# Mutating a minibinder against a TonB C-terminal domain

The target is a TonB C-terminal domain-containing protein from Myxococcia.

Target sequence: MGGGIPRASAAMAVALLALGTAGAAAAGSSGQLDAFVVRETIRKDLPRIHRCYESALRDEPELAGKVSVRFAVLRKGHVQAVQVIENTTGNPAVERCVARVVSAIQFPSRRTGKSLRFTFPFVFAPQD

Starting binder: DDKVEFYHLPPYEFTTPSGRKAFIFVLGYNVNSKNGKKLSKKAEREIKKEKRKMEKKIKKKTQ

A model of the two together, with the target as the first chain:
């Protein structure tokens, strides 16, 4: 009667998972990269930028400056056309590392729209 | 000025392996041909402002 109703328990769990996840997130909110989405995406990868800087600080403890990166975000969320447009740190290893991290960032996909172009200055400031 | 937005994240603070304080902050913006120069100039002003703010904070701490 109740014991071993895999149909009732499994059906409710499966229906909950299927209902609550894929359809609503993908279909309803695609297409925009507003400020919240952009900030969240970049924030997720800041630890990797941190490691670029921390690595360089081992050899140059006073390293400071800015690496400004220009890039395109495709509709599907991939980053392309990464260009370091300014590097005031004087450190080419930081430049290469930051560019690599930015190239690997994944933005949410959009249903429509042209590629988006951003410039992101990453400012590094070591102060005791 | 306009509806163009900066993508300003709070400073990412950390302690280096040598024990010193350091931080990363990020101020991004969309690039388009219409507003690119204006936004770049505003971004430089904001970066300078944040650097002064952090320098004051650090100086106060070490003195």
């Amino acid at each position: 009667m109740g014991g071993g109703i895999p149909r009732a328990s499994a059906a409710m769990a499966v229906a909950l998972l299927a209902l609550g996840t894929a359809g609503a997130a993908a279909a309803g909110s695609s297409g925009q990269l507003d400020a919240f989405v952009v900030r969240e995406t970049i924030r997720k990868d800041l630890p990797r930028i941190h490691r670029c800087y921390e690595s360089a600080l081992r050899d140059e403890p006073e390293l400071a400056g800015k690496v400004s990166v220009r890039f395109a975000v495709l509709r599907k969320g991939h980053v392309q056309a990464v260009q370091v447009i300014e590097n005031t740190t004087g450190n080419p290893a930081v430049e290469r590392c930051v560019a690599r991290v930015v190239s690997a960032i994944q933005f949410p996909s959009r249903r429509t729209g042209k590629s988006l172009r951003f410039t992101f200055p990453f400012v590094f400031a070591p102060q005791d | 000025d306009d509806k163009v937005e900066f993508y300003h994240l709070p400073p990412y603070e950390f302690t280096t392996p040598s024990g010193r304080k350091a931080f990363i902050f990020v101020l991004g913006y969309n690039v388009n041909s219409k507003n690119g120069k204006k936004l770049s100039k505003k971004a430089e002003r904001e970066i300078k402002k944040e650097k002064r703010k952090m320098e004051k904070k650090i100086k106060k701490k070490t003195q």

Every structure and effect described here comes from computer prediction, with nothing measured in the lab.

## 1. Y12->Q, I24->V, I47->A

Q: Do Y12->Q, I24->V and I47->A together raise, lower or preserve predicted binding relative to the template, our running best and initially the starting binder?

A: They lower it. In the template, Y12 lies against target L46 and P47 and hydrogen-bonds to H50. Binder I24 meets target I49, H50 and F124, while binder I47 covers target P121 and V123. All three side chains shrink, plausibly removing nonpolar contact, and the mutant cannot be placed reliably.

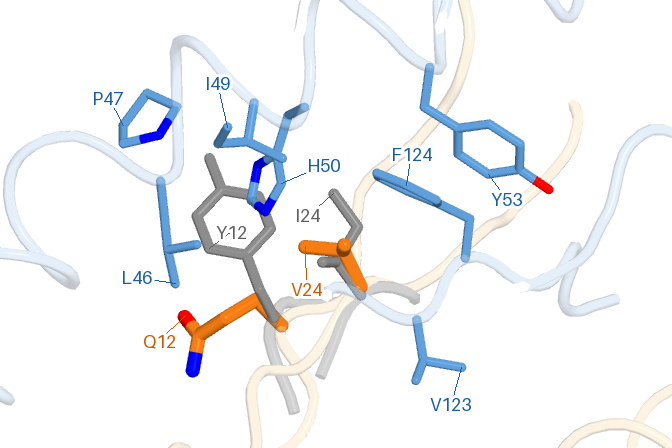
I24->V and Y12->Q near target L46, H50 and F124, with old side chains gray, new ones orange and target residues blue. Only one of the repeated predictions is pictured each time, with dashes for its possible hydrogen bonds; the text counts only contacts that most of the models share.

## 2. T15->I

Q: Say we engineer T15->I into the binder. Gain, loss or no real change in predicted binding?

A: No real change. Threonine and isoleucine both just graze target E54, so the added hydrophobic surface seems to have little to bury against. We keep the template.

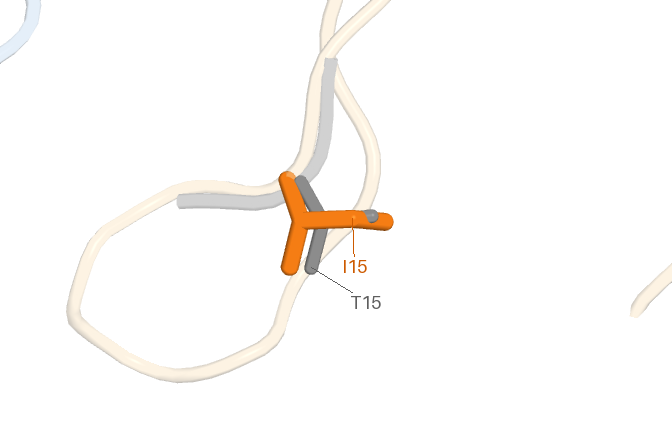
T15->I, with no target residue near enough to draw.

## 3. F14->N, R20->N, V31->L

Q: Is combining F14->N, R20->N and V31->L predicted to be harmful or helpful?

A: Very harmful, apparently, and no dependable pose emerges. Binder F14 normally rests on target H50 and Y53. R20 forms a salt bridge with target E62 and hydrogen-bonds to the P61 backbone, while V31 sits against target R117, F118 and T119. Asparagine offers neither a ring nor a charge, but the three effects cannot be separated.

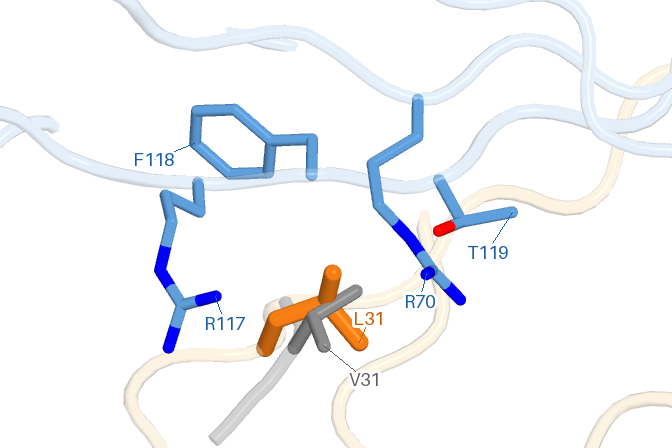
V31->L beside target R70, R117, F118 and T119.

## 4. L9->I, V26->M, E44->H

Q: Do L9->I, V26->M and E44->H leave predicted binding intact?

A: No, they impair it. Binder position 9 trades target R43 for F120, and M26 adds target L46 to valine's partners, F120 and F122. On the binder's helix, H44 gives up the salt bridge to target K66, and elsewhere Y12 loses its hydrogen bond to target H50. These polar losses may outweigh the new nonpolar contacts.

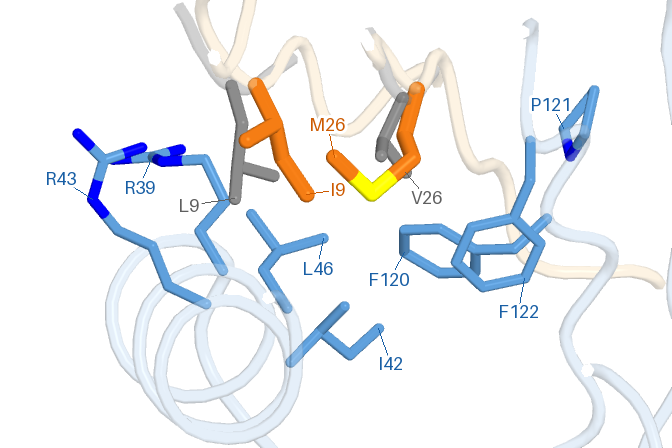
V26->M and L9->I among target I42, L46, F120 and F122.

## 5. R20->F

Q: True or false: the R20->F mutant is predicted to bind less tightly than the template.

A: True, it does. From the binder's second strand, arginine reaches a target loop, engaging E62 and the backbone of P61. Phenylalanine can make neither polar interaction and only brushes target D128. This acidic corner seems to suit a positive hydrogen-bond donor.

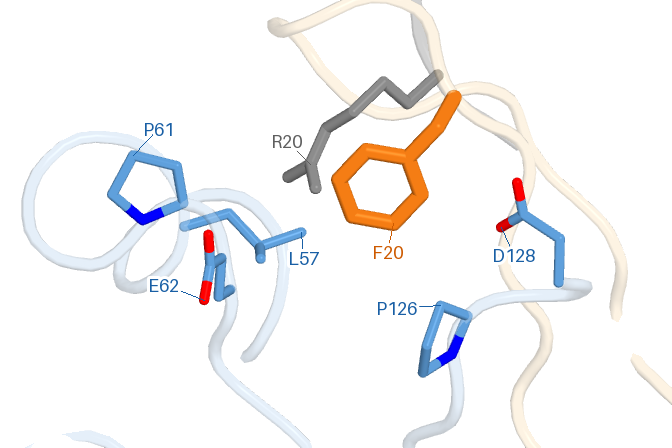
R20->F near target P61, E62 and D128.

## 6. P10->W, F25->R, Y29->Q

Q: I only have budget for mutants that improve predicted binding. Does P10->W with F25->R and Y29->Q qualify?

A: It doesn't; predicted binding falls sharply, and the pose becomes uncertain. Binder P10 has no consistent target partner. F25 and Y29 pair through their backbones with target V123 and T119, laying their rings over those same residues. Polar replacements might weaken this cover, though the proline mutation could matter too.

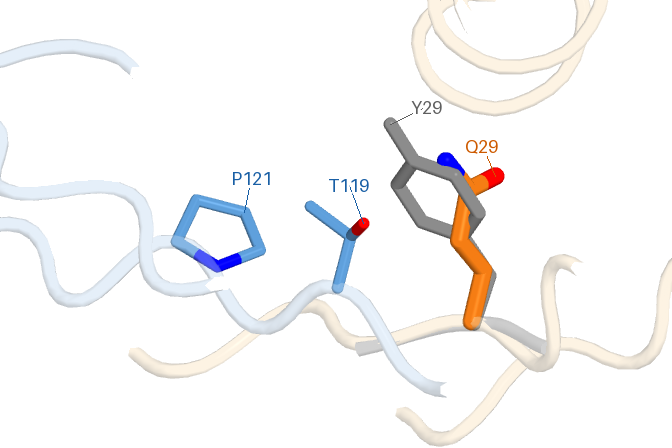
Y29->Q beside target T119 and P121.

## 7. F25->L, Y29->K, V31->T

Q: Do F25->L, Y29->K and V31->T raise, lower or preserve predicted binding?

A: They lower it greatly, leaving no trustworthy pose. In the template, all three binder positions make backbone hydrogen bonds along the target strand running from R117 through V123. Losing two rings and making position 31 more polar may loosen that pairing.

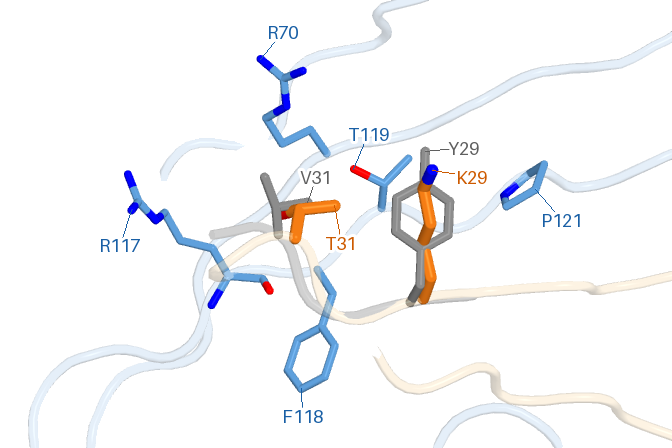
V31->T and Y29->K along target R117, F118, T119 and P121.

## 8. Y7->K, P17->Y, Y29->T

Q: Say we introduce Y7->K, P17->Y and Y29->T. Predicted gain, loss or no real change?

A: A large loss, with no reliable placement. Binder Y7 normally nestles among target A35, V38, F118 and F120, a nonpolar patch that should suit lysine poorly. Binder P17 touches target E54, and Y29 covers target T119. Any of these mutations could contribute.

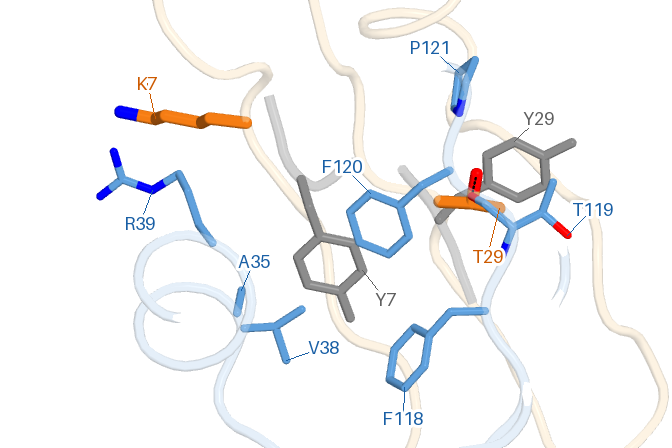
Y29->T and Y7->K near target A35, V38, F118, T119 and F120.

## 9. Y29->K

Q: Is Y29->K alone predicted to be harmful or helpful?

A: Very harmful, apparently. This mutation is enough to erase a convincing pose. Lysine could in principle keep the backbone bond to target T119, so the tyrosine side chain probably matters, perhaps by shielding the paired strands. That fits mutants 6, 7 and 8, which all remove it.

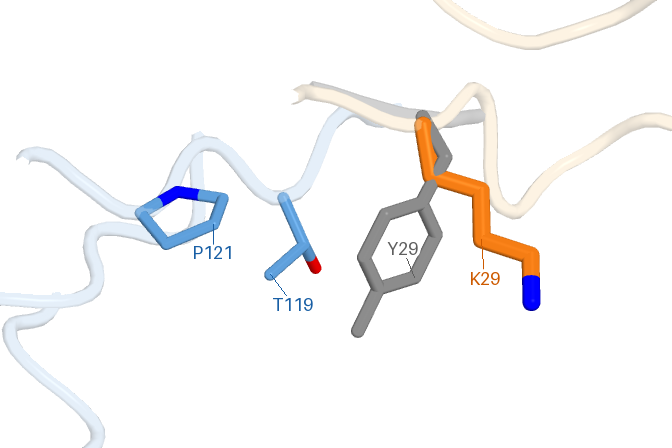
Y29->K next to target T119 and P121.

## 10. I24->W

Q: Does I24->W leave predicted binding intact?

A: Yes, and it improves it greatly. Tryptophan keeps isoleucine's contacts with target I49, H50 and F124, extends to L46 and Y53, and hydrogen-bonds to H50. It appears to fill more of the groove between the target's helix and strand.

Binder F14 and P17 also gain target L57, although Y12 loses its own bond to target H50 and R20 loses its bond to target P61. This mutant becomes the template.

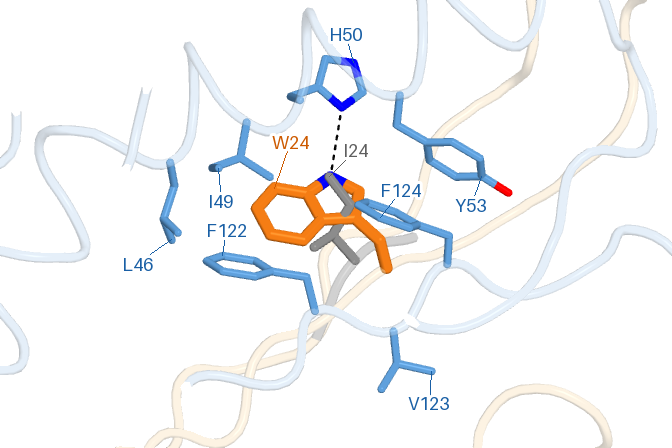
I24->W amid target L46, I49, H50, Y53 and F124.

## 11. L9->F, T15->I, W24->I

Q: True or false: with L9->F, T15->I and W24->I, the binder is predicted to hold the target less tightly than the template does.

A: True, it binds less tightly in the model. Binder F9 exchanges target R43 and L46 for F120, and I15 merely skims target E54. I24 gives up target L46, Y53 and the hydrogen bond to H50, which binder Y12 regains. Undoing the tryptophan is a plausible cause, given mutant 10.

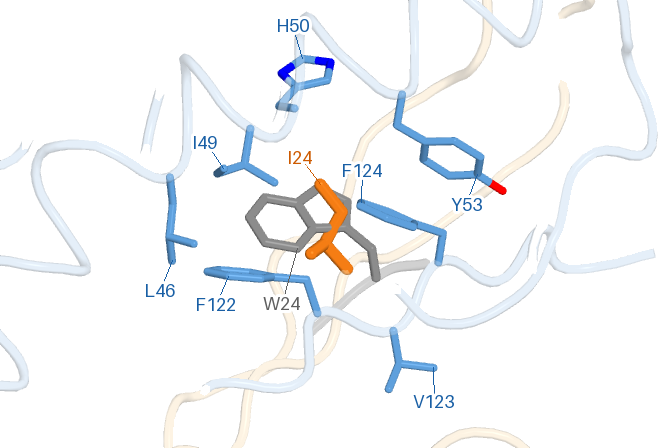
W24->I beside target L46, I49, H50, Y53 and F124.

## 12. E46->K

Q: My budget covers only predicted improvements. Does binder E46->K qualify?

A: It doesn't; predicted binding drops steeply, and the pose is no longer dependable. This helix position has no stable target contact, so contacts don't explain the result. Reversing its charge might disturb the binder's own lysine-rich helix.

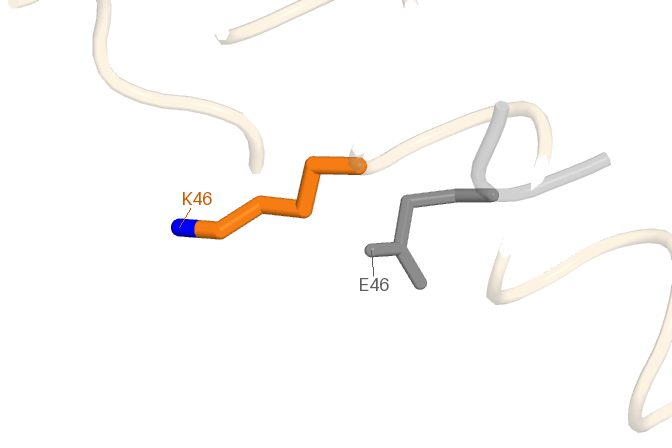
E46->K laid onto the template's pose, with no target residue close enough to show.

## 13. Y12->L, R20->E, V31->T

Q: Do Y12->L, R20->E and V31->T raise, lower or preserve predicted binding?

A: They lower it sharply, with no credible pose. In the template, Y12 touches target H50, R20 pairs with target E62, and V31 lies against target R117 and F118. Glutamate at 20 would turn attraction into repulsion, consistent with mutant 5, but its share of the loss is unknown.

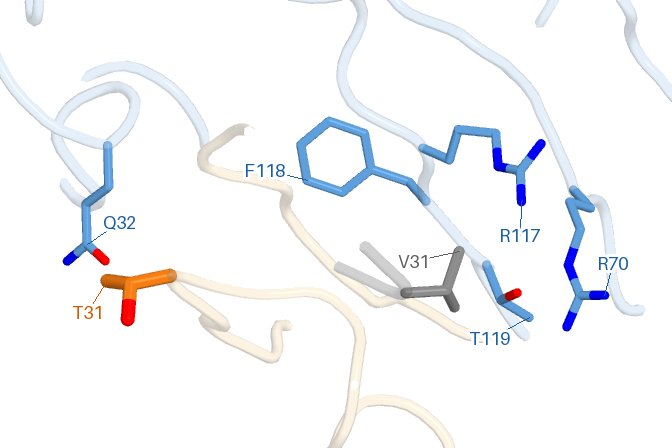
V31->T laid onto the template's pose near target R70, R117 and F118.

## 14. L9->K

Q: Say we put L9->K into the binder. Predicted gain, loss or no real change?

A: A large loss, and the complex cannot be modelled with confidence. This loop leucine sits against target I42 and L46, flanked by R39 and R43. Lysine would bring positive charge to a greasy spot between arginines, a likely mismatch.

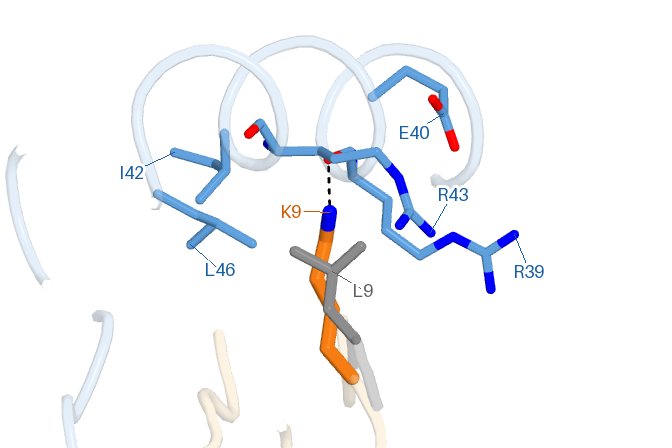
L9->K facing target R39, I42, R43 and L46.

## 15. L27->F

Q: Is L27->F predicted to be harmful or helpful?

A: Harmful, apparently. Both residues make the same backbone hydrogen bond to target P121, and binder Y7 even regains target F120. The contacts leave this decline unexplained.

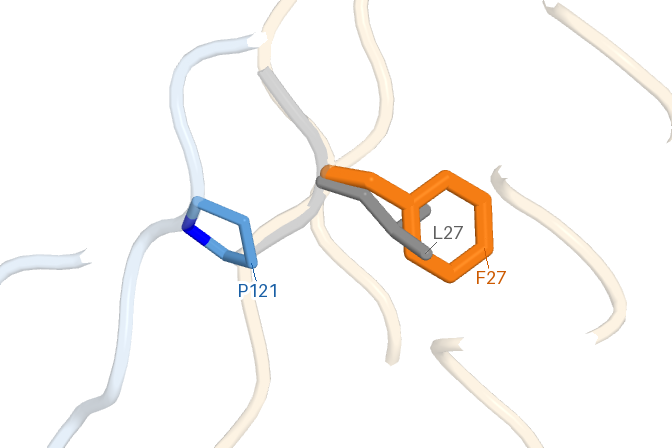
L27->F beside target P121.

## 16. L9->F, W24->I, N30->P

Q: Do L9->F, W24->I and N30->P leave predicted binding intact?

A: Yes, and they improve it greatly, making this the new template. Binder F9 contacts target R39, I42 and F120, while I24 retreats to target I49, H50 and F124. P30 only grazes target R117 and F118, whereas asparagine rested against F118. Binder Y7 regains target F120 and Y12 recovers its bond to target H50, though E44 loses its salt bridge to target K66.

Mutant 11 shares the first two mutations yet fares worse, and its T15->I was neutral alone. That points toward proline, perhaps stiffening the end of the binder's strand, but N30->P is not tested by itself.

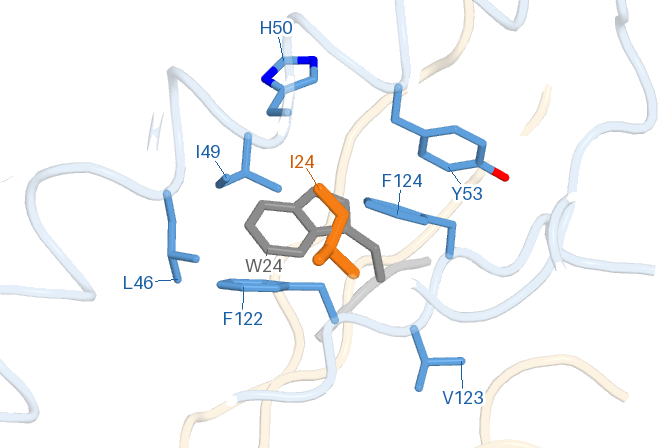
W24->I among target L46, I49, H50, Y53 and F124.

## 17. Y12->W, L27->I, Q63->E

Q: True or false: the Y12->W, L27->I, Q63->E mutant is predicted to bind less tightly than the template.

A: True, by a wide margin. Binder W12 preserves tyrosine's contacts with target L46, P47 and H50, including the hydrogen bond. I27 touches target P121 but loses the backbone bond to it, and E63 lacks glutamine's faint contact with target Q127 and D128. Disrupted strand pairing is one possible cause.

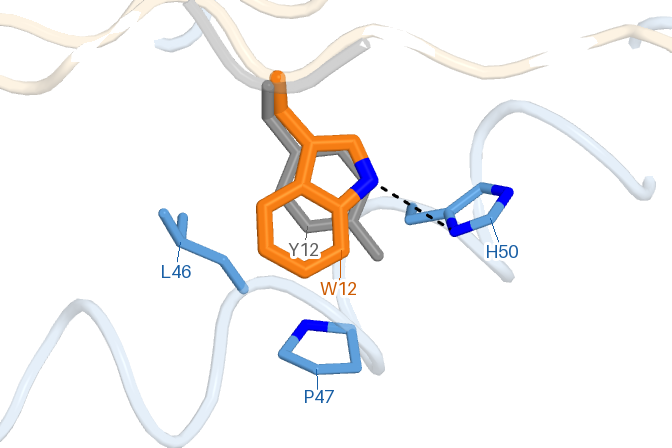
Y12->W against target L46, P47 and H50.

## 18. V31->Y

Q: If I can only pay for predicted improvements, does V31->Y qualify?

A: It doesn't; predicted binding is flat. Like valine, tyrosine contacts target R70, R117 and F118 and keeps the backbone bond to R117. This position seems to tolerate a ring without profiting from it, so the template stays.

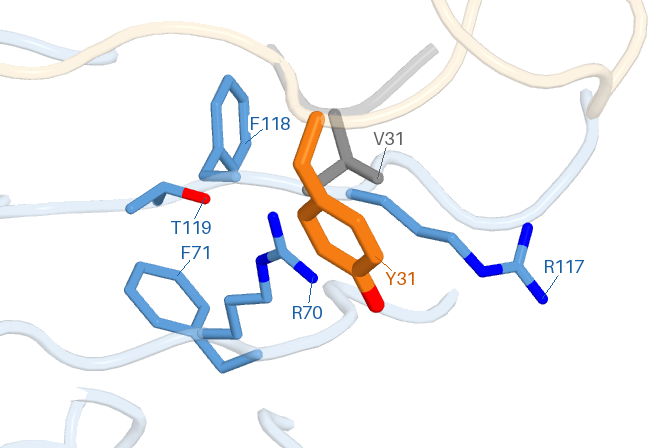
V31->Y near target R70, R117 and F118.

## What the target wants

The best design is mutant 16, which differs from the start only by L9->F and N30->P and is predicted to bind far better.

Final binder: DDKVEFYHFPPYEFTTPSGRKAFIFVLGYPVNSKNGKKLSKKAEREIKKEKRKMEKKIKKKTQ

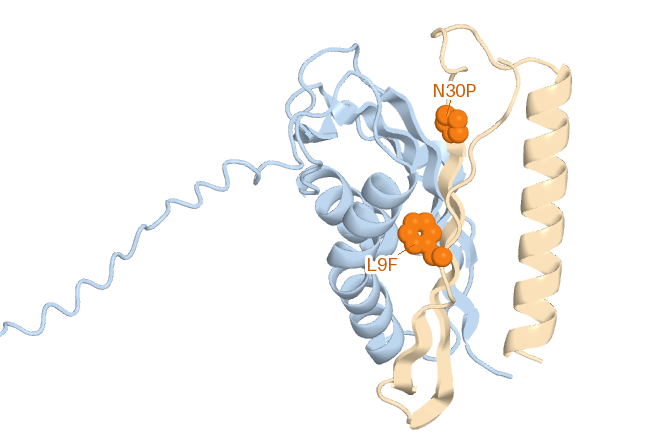
The final complex, with the target pale blue, the binder pale orange and side chains that differ from the start as orange spheres.

The predictions favor a binder strand that pairs with the target from R117 to Q127, through the backbones of binder K21, F23, F25, L27, Y29 and V31. Along it, they favor tyrosine at 29 and leucine at 27, while 31 accepts valine or tyrosine. Proline at 30 looks useful, at least alongside F9 and I24.

Against the target's helices, the modelled interface rests on hydrophobic and aromatic binder residues: Y7 by target V38 and F118, F9 by target I42 and F120, and Y12 and F14 around target H50. Binder position 24 suits a hydrophobic side chain, with tryptophan beating isoleucine in the starting background and isoleucine serving in the best design. Arginine at 20 complements target E62.

The predictions argue against lysine at binder positions 9, 29 and 46, and against phenylalanine at 20 or 27.